Client: The target is an Immunity MXAN-0049 protein domain-containing protein from a Gammaproteobacteria bacterium: MQKEKIDEKDRCWRQIKGCFMFWIWMTEPQSEADDRIYSKPDVVSKYDLDFDSGCKQPIKEIPTIEIHISEDQSQNLLTDNLIAPGITGIVINRKIRSILQENNVSNIEYYNSILIDEIMGKKETDYKIGNIIGLIRCVDFEKSELVIDDHDGSIQFIDKLVLKYDLLKDIKLPIFRLGEFSQIILVHNAIKNELESANVSGINFYKPEEFVL

The starting minibinder is: MSKKEKRKEFYKHVRVKIHQLVFFLNKGDFDKLLEEMAHLIDELSKEPEWSEEIVEELKEMLKEFKANGYSKVFKLKEKLEELIKKVEEKEKE

Predicted structure:
Amino acid sequence: MQKEKIDEKDRCWRQIKGCFMFWIWMTEPQSEADDRIYSKPDVVSKYDLDFDSGCKQPIKEIPTIEIHISEDQSQNLLTDNLIAPGITGIVINRKIRSILQENNVSNIEYYNSILIDEIMGKKETDYKIGNIIGLIRCVDFEKSELVIDDHDGSIQFIDKLVLKYDLLKDIKLPIFRLGEFSQIILVHNAIKNELESANVSGINFYKPEEFVL
Amino acid sequence: MSKKEKRKEFYKHVRVKIHQLVFFLNKGDFDKLLEEMAHLIDELSKEPEWSEEIVEELKEMLKEFKANGYSKVFKLKEKLEELIKKVEEKEKE
């Protein structure tokens, strides 16, 4: 049963009307109760870790990353996608990881983390840091409404993001970083729908064409 | 360009810059957020006819965010989004 579901979903990503639609995955709070502590773990600083580049981490032996919850946010609720802005990757619990695994998402490197709430004396080990591997340059510069730095060609801001959907229909990565602006995470419509159906918290999904940077 | 058209372009620029602040806030890039917020305040202070209220709100937000040790992310996000709505209304006038 698990094998047949994965095969059907894989075919759906490529063949169904939604195959070409990708959504921007934004880690953000929806309420004050969801707000989390900015936490820059010592390991991230010491090893200069970057989980936001779309590339494999070159350092092979990374200790478990400790995420300390500050005193004034100790009572906030944990979200499934944890709002941990000092970490450049995604920080996701087993609920999200299980959905990604069921959809045969194989391009995420996971790193162990421990959430430490010293006020409540609690540790949480359910979260892992995800480094999404894959940069895809798929901005349609003719149809997008952008301001480009004339000097280096980088995107300065986005008023309307239009993707090269003809190119994306052949892409086999269901989640990836935008090659022209790697801070933007794109996720296939089928996975976005499953995350929403599971009531996953800590993520807002935006249509690229409605996203303003 | 007419004064009305210049005013509309000014508020469009402000709206886009505030969206960028929200993006950096959500990504947790507080160094970039603070840098860009300070740059925006400075830029808008040079155009006081259209920006005086916006500049005052941005300065207050920055002061409060710093005073809370950069921990009130959702509160700052809400205030920036409210400011975006105010700027959108001015853009349409």

Where do they meet?

Consultant: The binder's first helix lies against a largely hydrophobic target surface, including Met26, Phe157, Phe181 and Leu213, bordered by Asp159. Its fourth helix meets a more polar target stretch, Glu28 to Asp35. All structures and outcomes here are computed, not measured.

Client: Taking the best design so far as the parent, is Phe23Arg likely to hurt the interaction?

Consultant: Yes, it likely hurts it. The binder's Phe23, in the first helix, nestles among target Met26, Phe181, Gln183, Phe211 and Leu213. The mutant has no reliable placement, probably because burying a charge in such oily surroundings is costly.

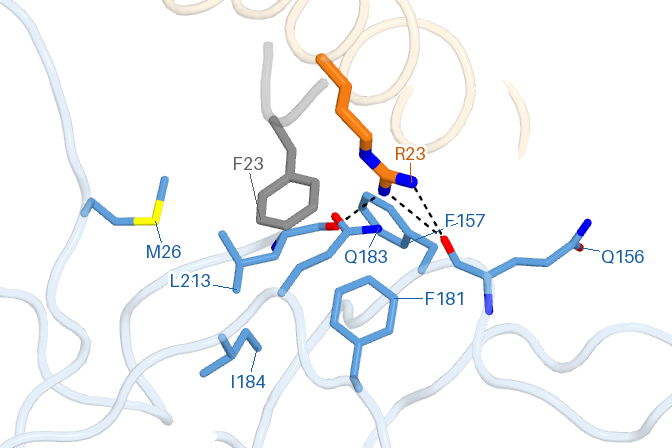
Phe23Arg, with the old side chain gray, the new one orange, and target residues including Met26, Phe181 and Leu213 blue. Dashes in these pictures mark polar contacts in a single prediction; the text counts only contacts that most of the models share.

Client: Quick check on Val73Leu: gain, loss, or wash?

Consultant: A predicted wash, so valine stays. Either residue, in the fourth helix, hydrogen-bonds to target Asp35 through its backbone. Leucine also reaches target Ile83, and binder Leu25 meets target Pro29, without evident benefit.

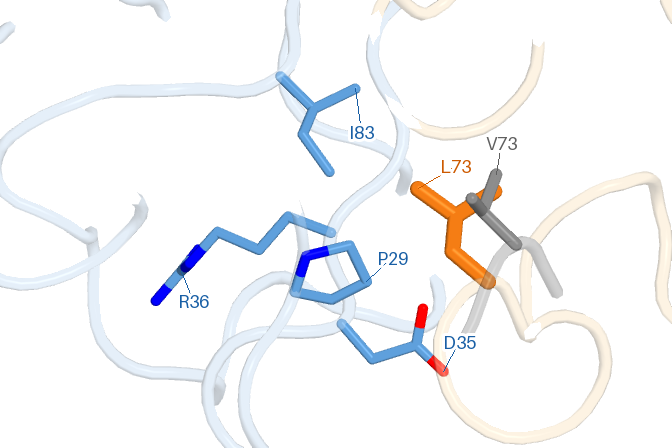
Val73Leu beside target Pro29, Asp35 and Ile83.

Client: I'm thinking about Phe23Asp with Ser71Asp. Worth it?

Consultant: Probably not; binding is predicted to fall sharply, and the mutant cannot be placed with confidence. One carboxylate replaces the ring in the hydrophobic patch; the other replaces a loop serine that hydrogen-bonds to target Asp72. Charge burial and repulsion could both contribute.

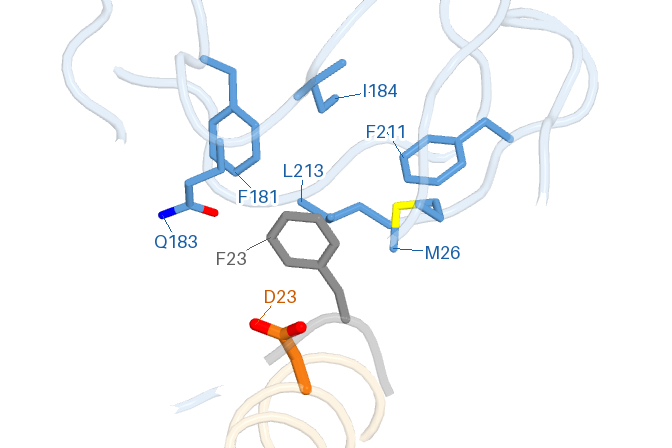
Phe23Asp among target Met26, Phe181, Phe211 and Leu213.

Client: Is Val16Trp likely to hurt?

Consultant: No, it is predicted to help greatly, and this mutant becomes the parent. Valine, in the first helix, touches only target Phe157. Tryptophan spans target Val147, Phe157 and Asp159 and hydrogen-bonds to that aspartate. A ring carrying a donor seems well suited to neighboring aromatic and acidic residues.

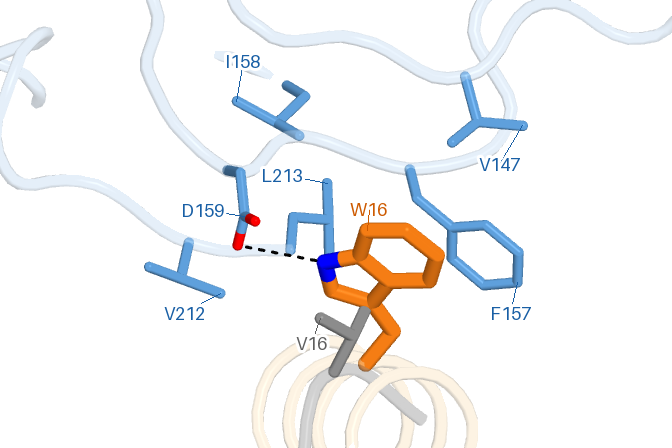
Val16Trp beside target Val147, Phe157 and Asp159.

Client: Phe30Tyr plus Phe74Tyr: gain, loss, or wash?

Consultant: A wash in the predictions, so neither is kept. Residue 30, in the second helix, still rests on target Pro85. Residue 74, in the fourth, still lies along target Pro29 to Glu32, its backbone bonded to Asp35. The hydroxyls find no new partners, and some contacts elsewhere lapse.

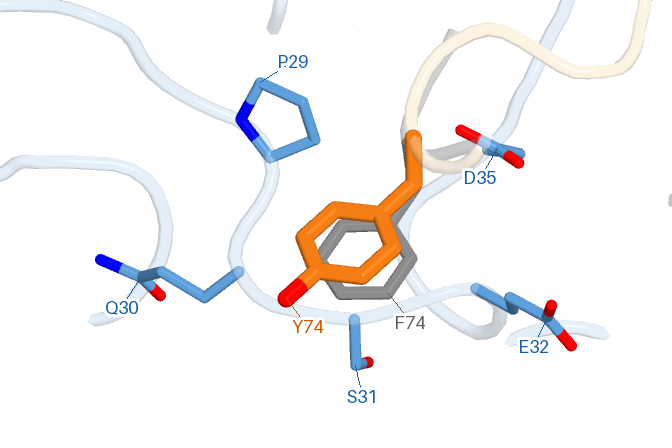
Phe74Tyr along target Pro29 to Glu32 and Asp35.

Client: Would Trp16Ala with Asn68Lys be worth it?

Consultant: Probably not; weaker binding is predicted. Alanine still touches target Phe157 but loses Val147 and Asp159, hydrogen bond included. Residue 68, in the third helix, only grazes target Ile37 either way. The missing ring is the likelier cause, though this pair doesn't isolate it.

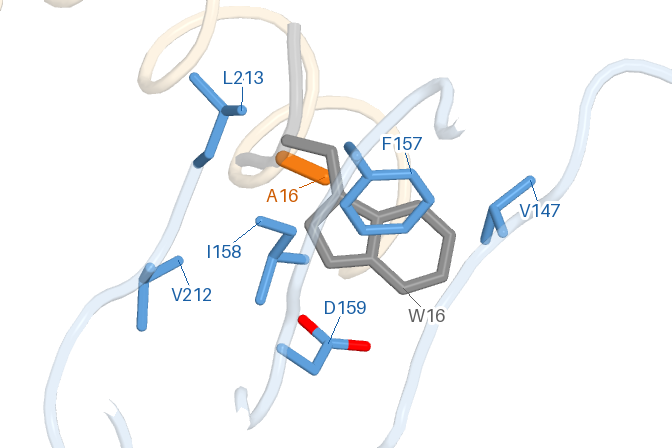
Trp16Ala beside target Val147, Phe157 and Asp159.

Client: Would Phe23Met hurt the interaction?

Consultant: Yes, a large loss is predicted. Methionine keeps target Phe181 and Leu213 but gives up Met26, Gln183 and Phe211. Binder Gln20 also lets go of target Gln156 and Phe157, and binder Gly28 of target Gly86. Being hydrophobic is apparently not enough; the broad ring seems to matter.

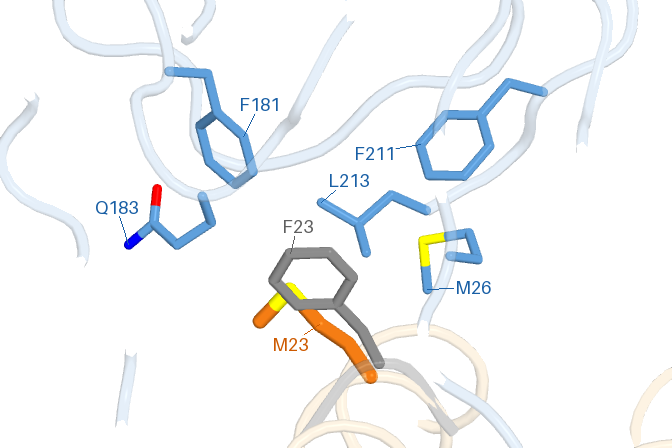
Phe23Met among target Met26, Phe181, Gln183, Phe211 and Leu213.

Client: Quick check on Gln20Leu with Phe30Leu: gain, loss, or wash?

Consultant: A predicted loss. In the first helix, Leu20 keeps target Leu213 but loses Phe157 and cannot make glutamine's hydrogen bond to the target's Gln156 backbone. Leu30 comes away from target Pro85, which binder Tyr70 now touches. Either mutation could be responsible.

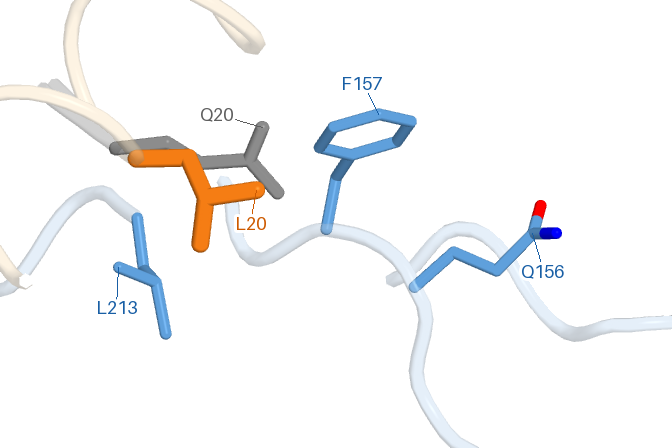
Gln20Leu beside target Gln156, Phe157 and Leu213.

Client: I'm considering Trp16His with Tyr70Met. Worth it?

Consultant: Probably, yes. A gain is predicted, making this the new parent. Histidine, another ring with a donor, keeps target Phe157 and the Asp159 hydrogen bond but loses Val147. Loop residue 70 only brushes target Arg36 before and after, and binder Gln20 loses its bond to target Gln156. These contacts don't explain the gain, and neither mutation can be credited alone.

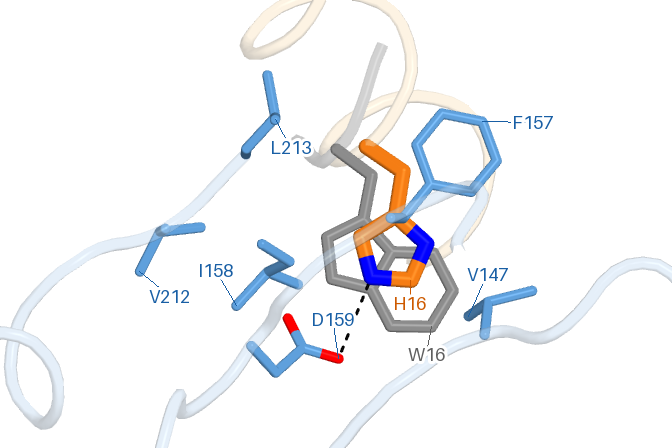
Trp16His beside target Val147, Phe157 and Asp159.

Client: Is His13Tyr likely to do harm?

Consultant: No, it is expected to help, and it joins the parent. His13, in the first helix, has no lasting target contact, whereas tyrosine leans on target Phe157. Binder Lys12 gains a salt bridge to target Asp159, and binder His16 now touches target Leu213 and hydrogen-bonds to its backbone. The larger ring may settle this stretch of helix.

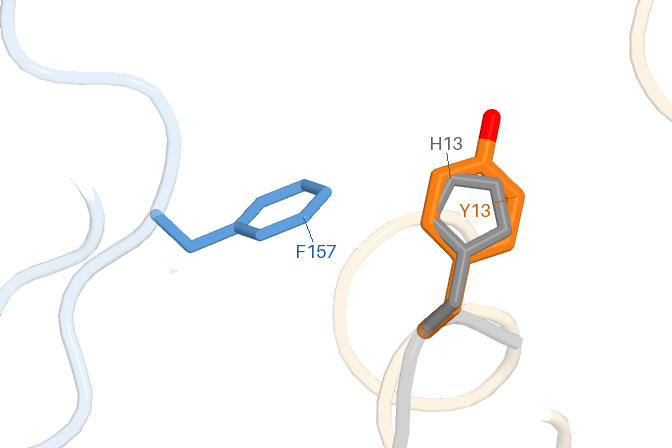
His13Tyr beside target Phe157.

Client: Phe74Tyr by itself: gain, loss, or wash?

Consultant: A predicted wash, so phenylalanine stays. Both rings cover target Pro29 to Glu32, with the same backbone bond to target Asp35. The hydroxyl appears to add nothing.

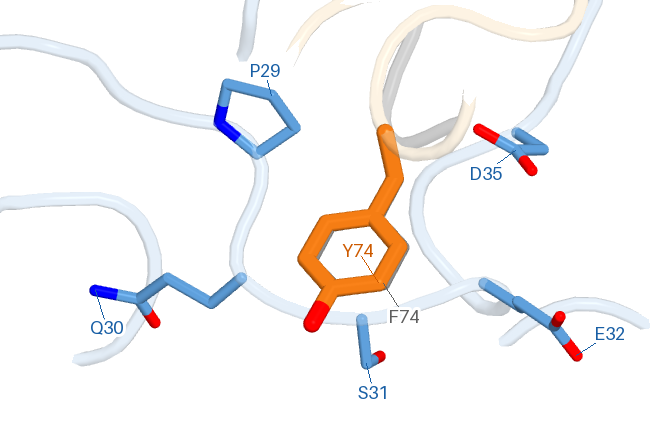
Phe74Tyr beside target Pro29, Gln30, Ser31, Glu32 and Asp35.

Client: Is Phe30Ile with Asp31Ser worth making?

Consultant: Probably not; binding is predicted to fall. The second helix loses both Phe30's contact with target Pro85 and Asp31's salt bridge to target Lys40. Backbone bonds from binder Gly28 to target Gly86 and binder Ser71 to target Arg36 also go. Shorter reach, lost charge, or both may be to blame.

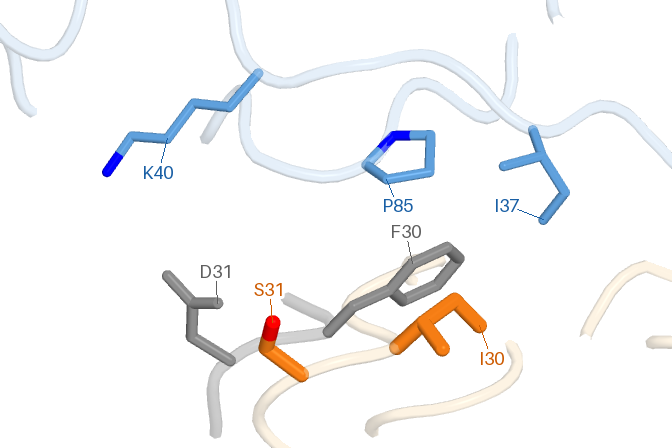
Phe30Ile and Asp31Ser near target Ile37, Lys40 and Pro85.

Client: Is His16Lys likely to weaken the interaction?

Consultant: Yes, the predicted loss is large. Lysine touches target Phe157 and forms a salt bridge with Asp159, but loses Leu213. Binder Lys12 and Arg15 both lose their own bridges to that aspartate. A further positive charge may displace its neighbors while lacking the ring's fit.

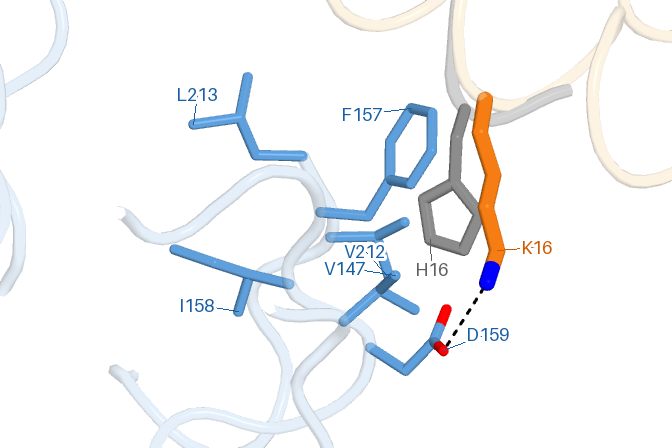
His16Lys beside target Phe157, Asp159 and Leu213.

Client: Val14Thr with Glu57Arg: gain, loss, or wash?

Consultant: A wash is predicted, and the parent stands. These positions, in the first and third helices, make no sustained target contact before or after.

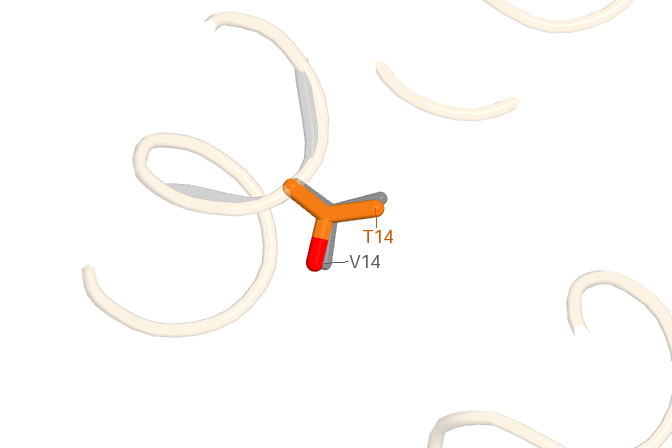
Val14Thr, with no target residue near enough to draw.

Client: What about Glu57Arg with Gly69Asn? Worth it?

Consultant: Not for binding; no change is expected, so neither is kept. Residue 57 stays off the interface, and asparagine in the loop loses only glycine's glancing contact with target Ile37.

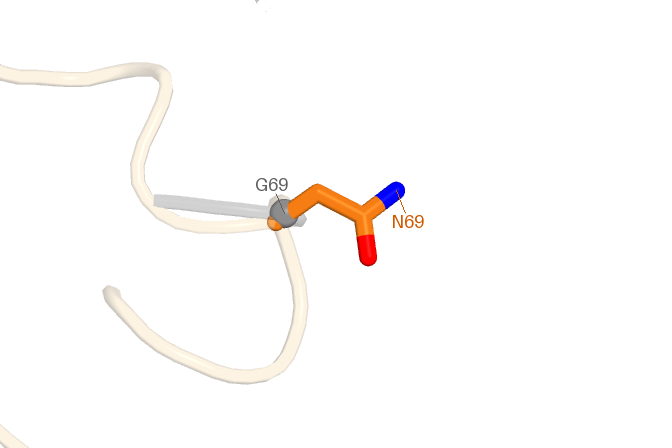
Gly69Asn, with no target residue close enough to show.

Client: Would Gln20Tyr hurt?

Consultant: No, predicted binding stays about the same, and glutamine remains. In this parent Gln20 again hydrogen-bonds to the target's Gln156 backbone. Tyrosine does too, keeping target Phe157 and Leu213 and adding packing against Gln156 and Phe181. Losing the bridge from binder Asp31 to target Lys40 may offset that.

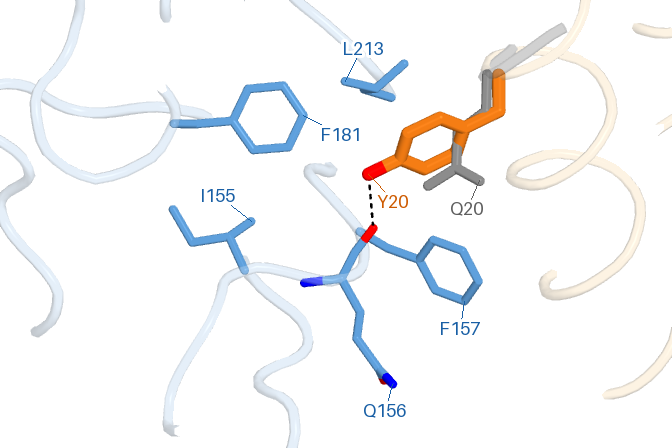
Gln20Tyr among target Gln156, Phe157, Phe181 and Leu213.

Client: Quick check on Lys90Leu: gain, loss, or wash?

Consultant: A predicted wash, so lysine stays. Near the end of the fourth helix, neither side chain steadily engages the target.

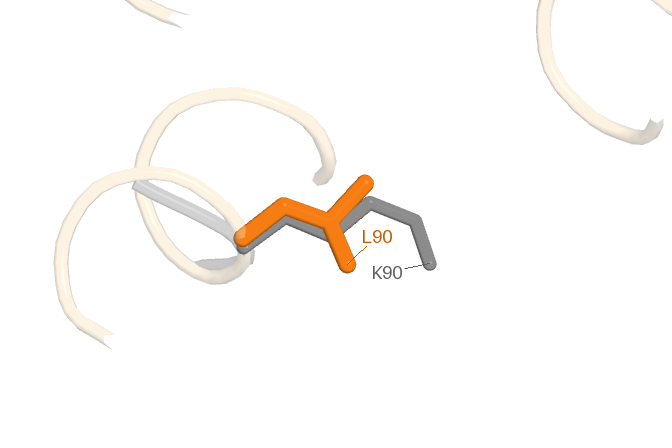
Lys90Leu, with no target residue near enough to appear.

Client: Which design comes out best?

Consultant: The one carrying His13Tyr, Val16His and Tyr70Met, with a confidently modelled interface and far better predicted binding than the start: MSKKEKRKEFYKYVRHKIHQLVFFLNKGDFDKLLEEMAHLIDELSKEPEWSEEIVEELKEMLKEFKANGMSKVFKLKEKLEELIKKVEEKEKE

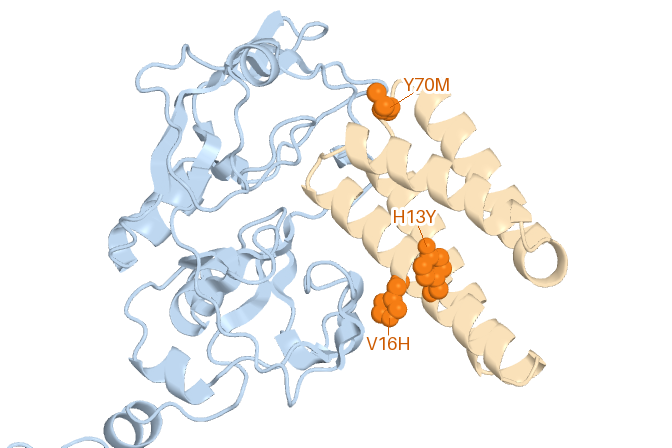
The final complex, target pale blue and binder pale orange, with side chains that differ from the start as orange spheres.

Client: So what does this target want from a binder?

Consultant: The predictions favor rings along the binder's first helix: phenylalanine at 23 in the hydrophobic patch, tyrosine at 13 against target Phe157, and histidine or tryptophan at 16, hydrogen-bonding to target Asp159. Binder Lys12 and Arg15 pair with that same aspartate. Position 20 accepts glutamine or tyrosine, both able to bond to the target backbone.

Elsewhere, the favored design has an aromatic at 30 on target Pro85, aspartate at 31 opposite target Lys40, and an aromatic at 74 along target Pro29 to Glu32.

The predictions argue against charge or methionine at 23 and lysine at 16. Paired mutants also cast doubt on alanine at 16, leucine at 20, aliphatic residues at 30 and serine at 31. Extra contacts alone promise no predicted gain, so check what each mutation costs the rest of the interface.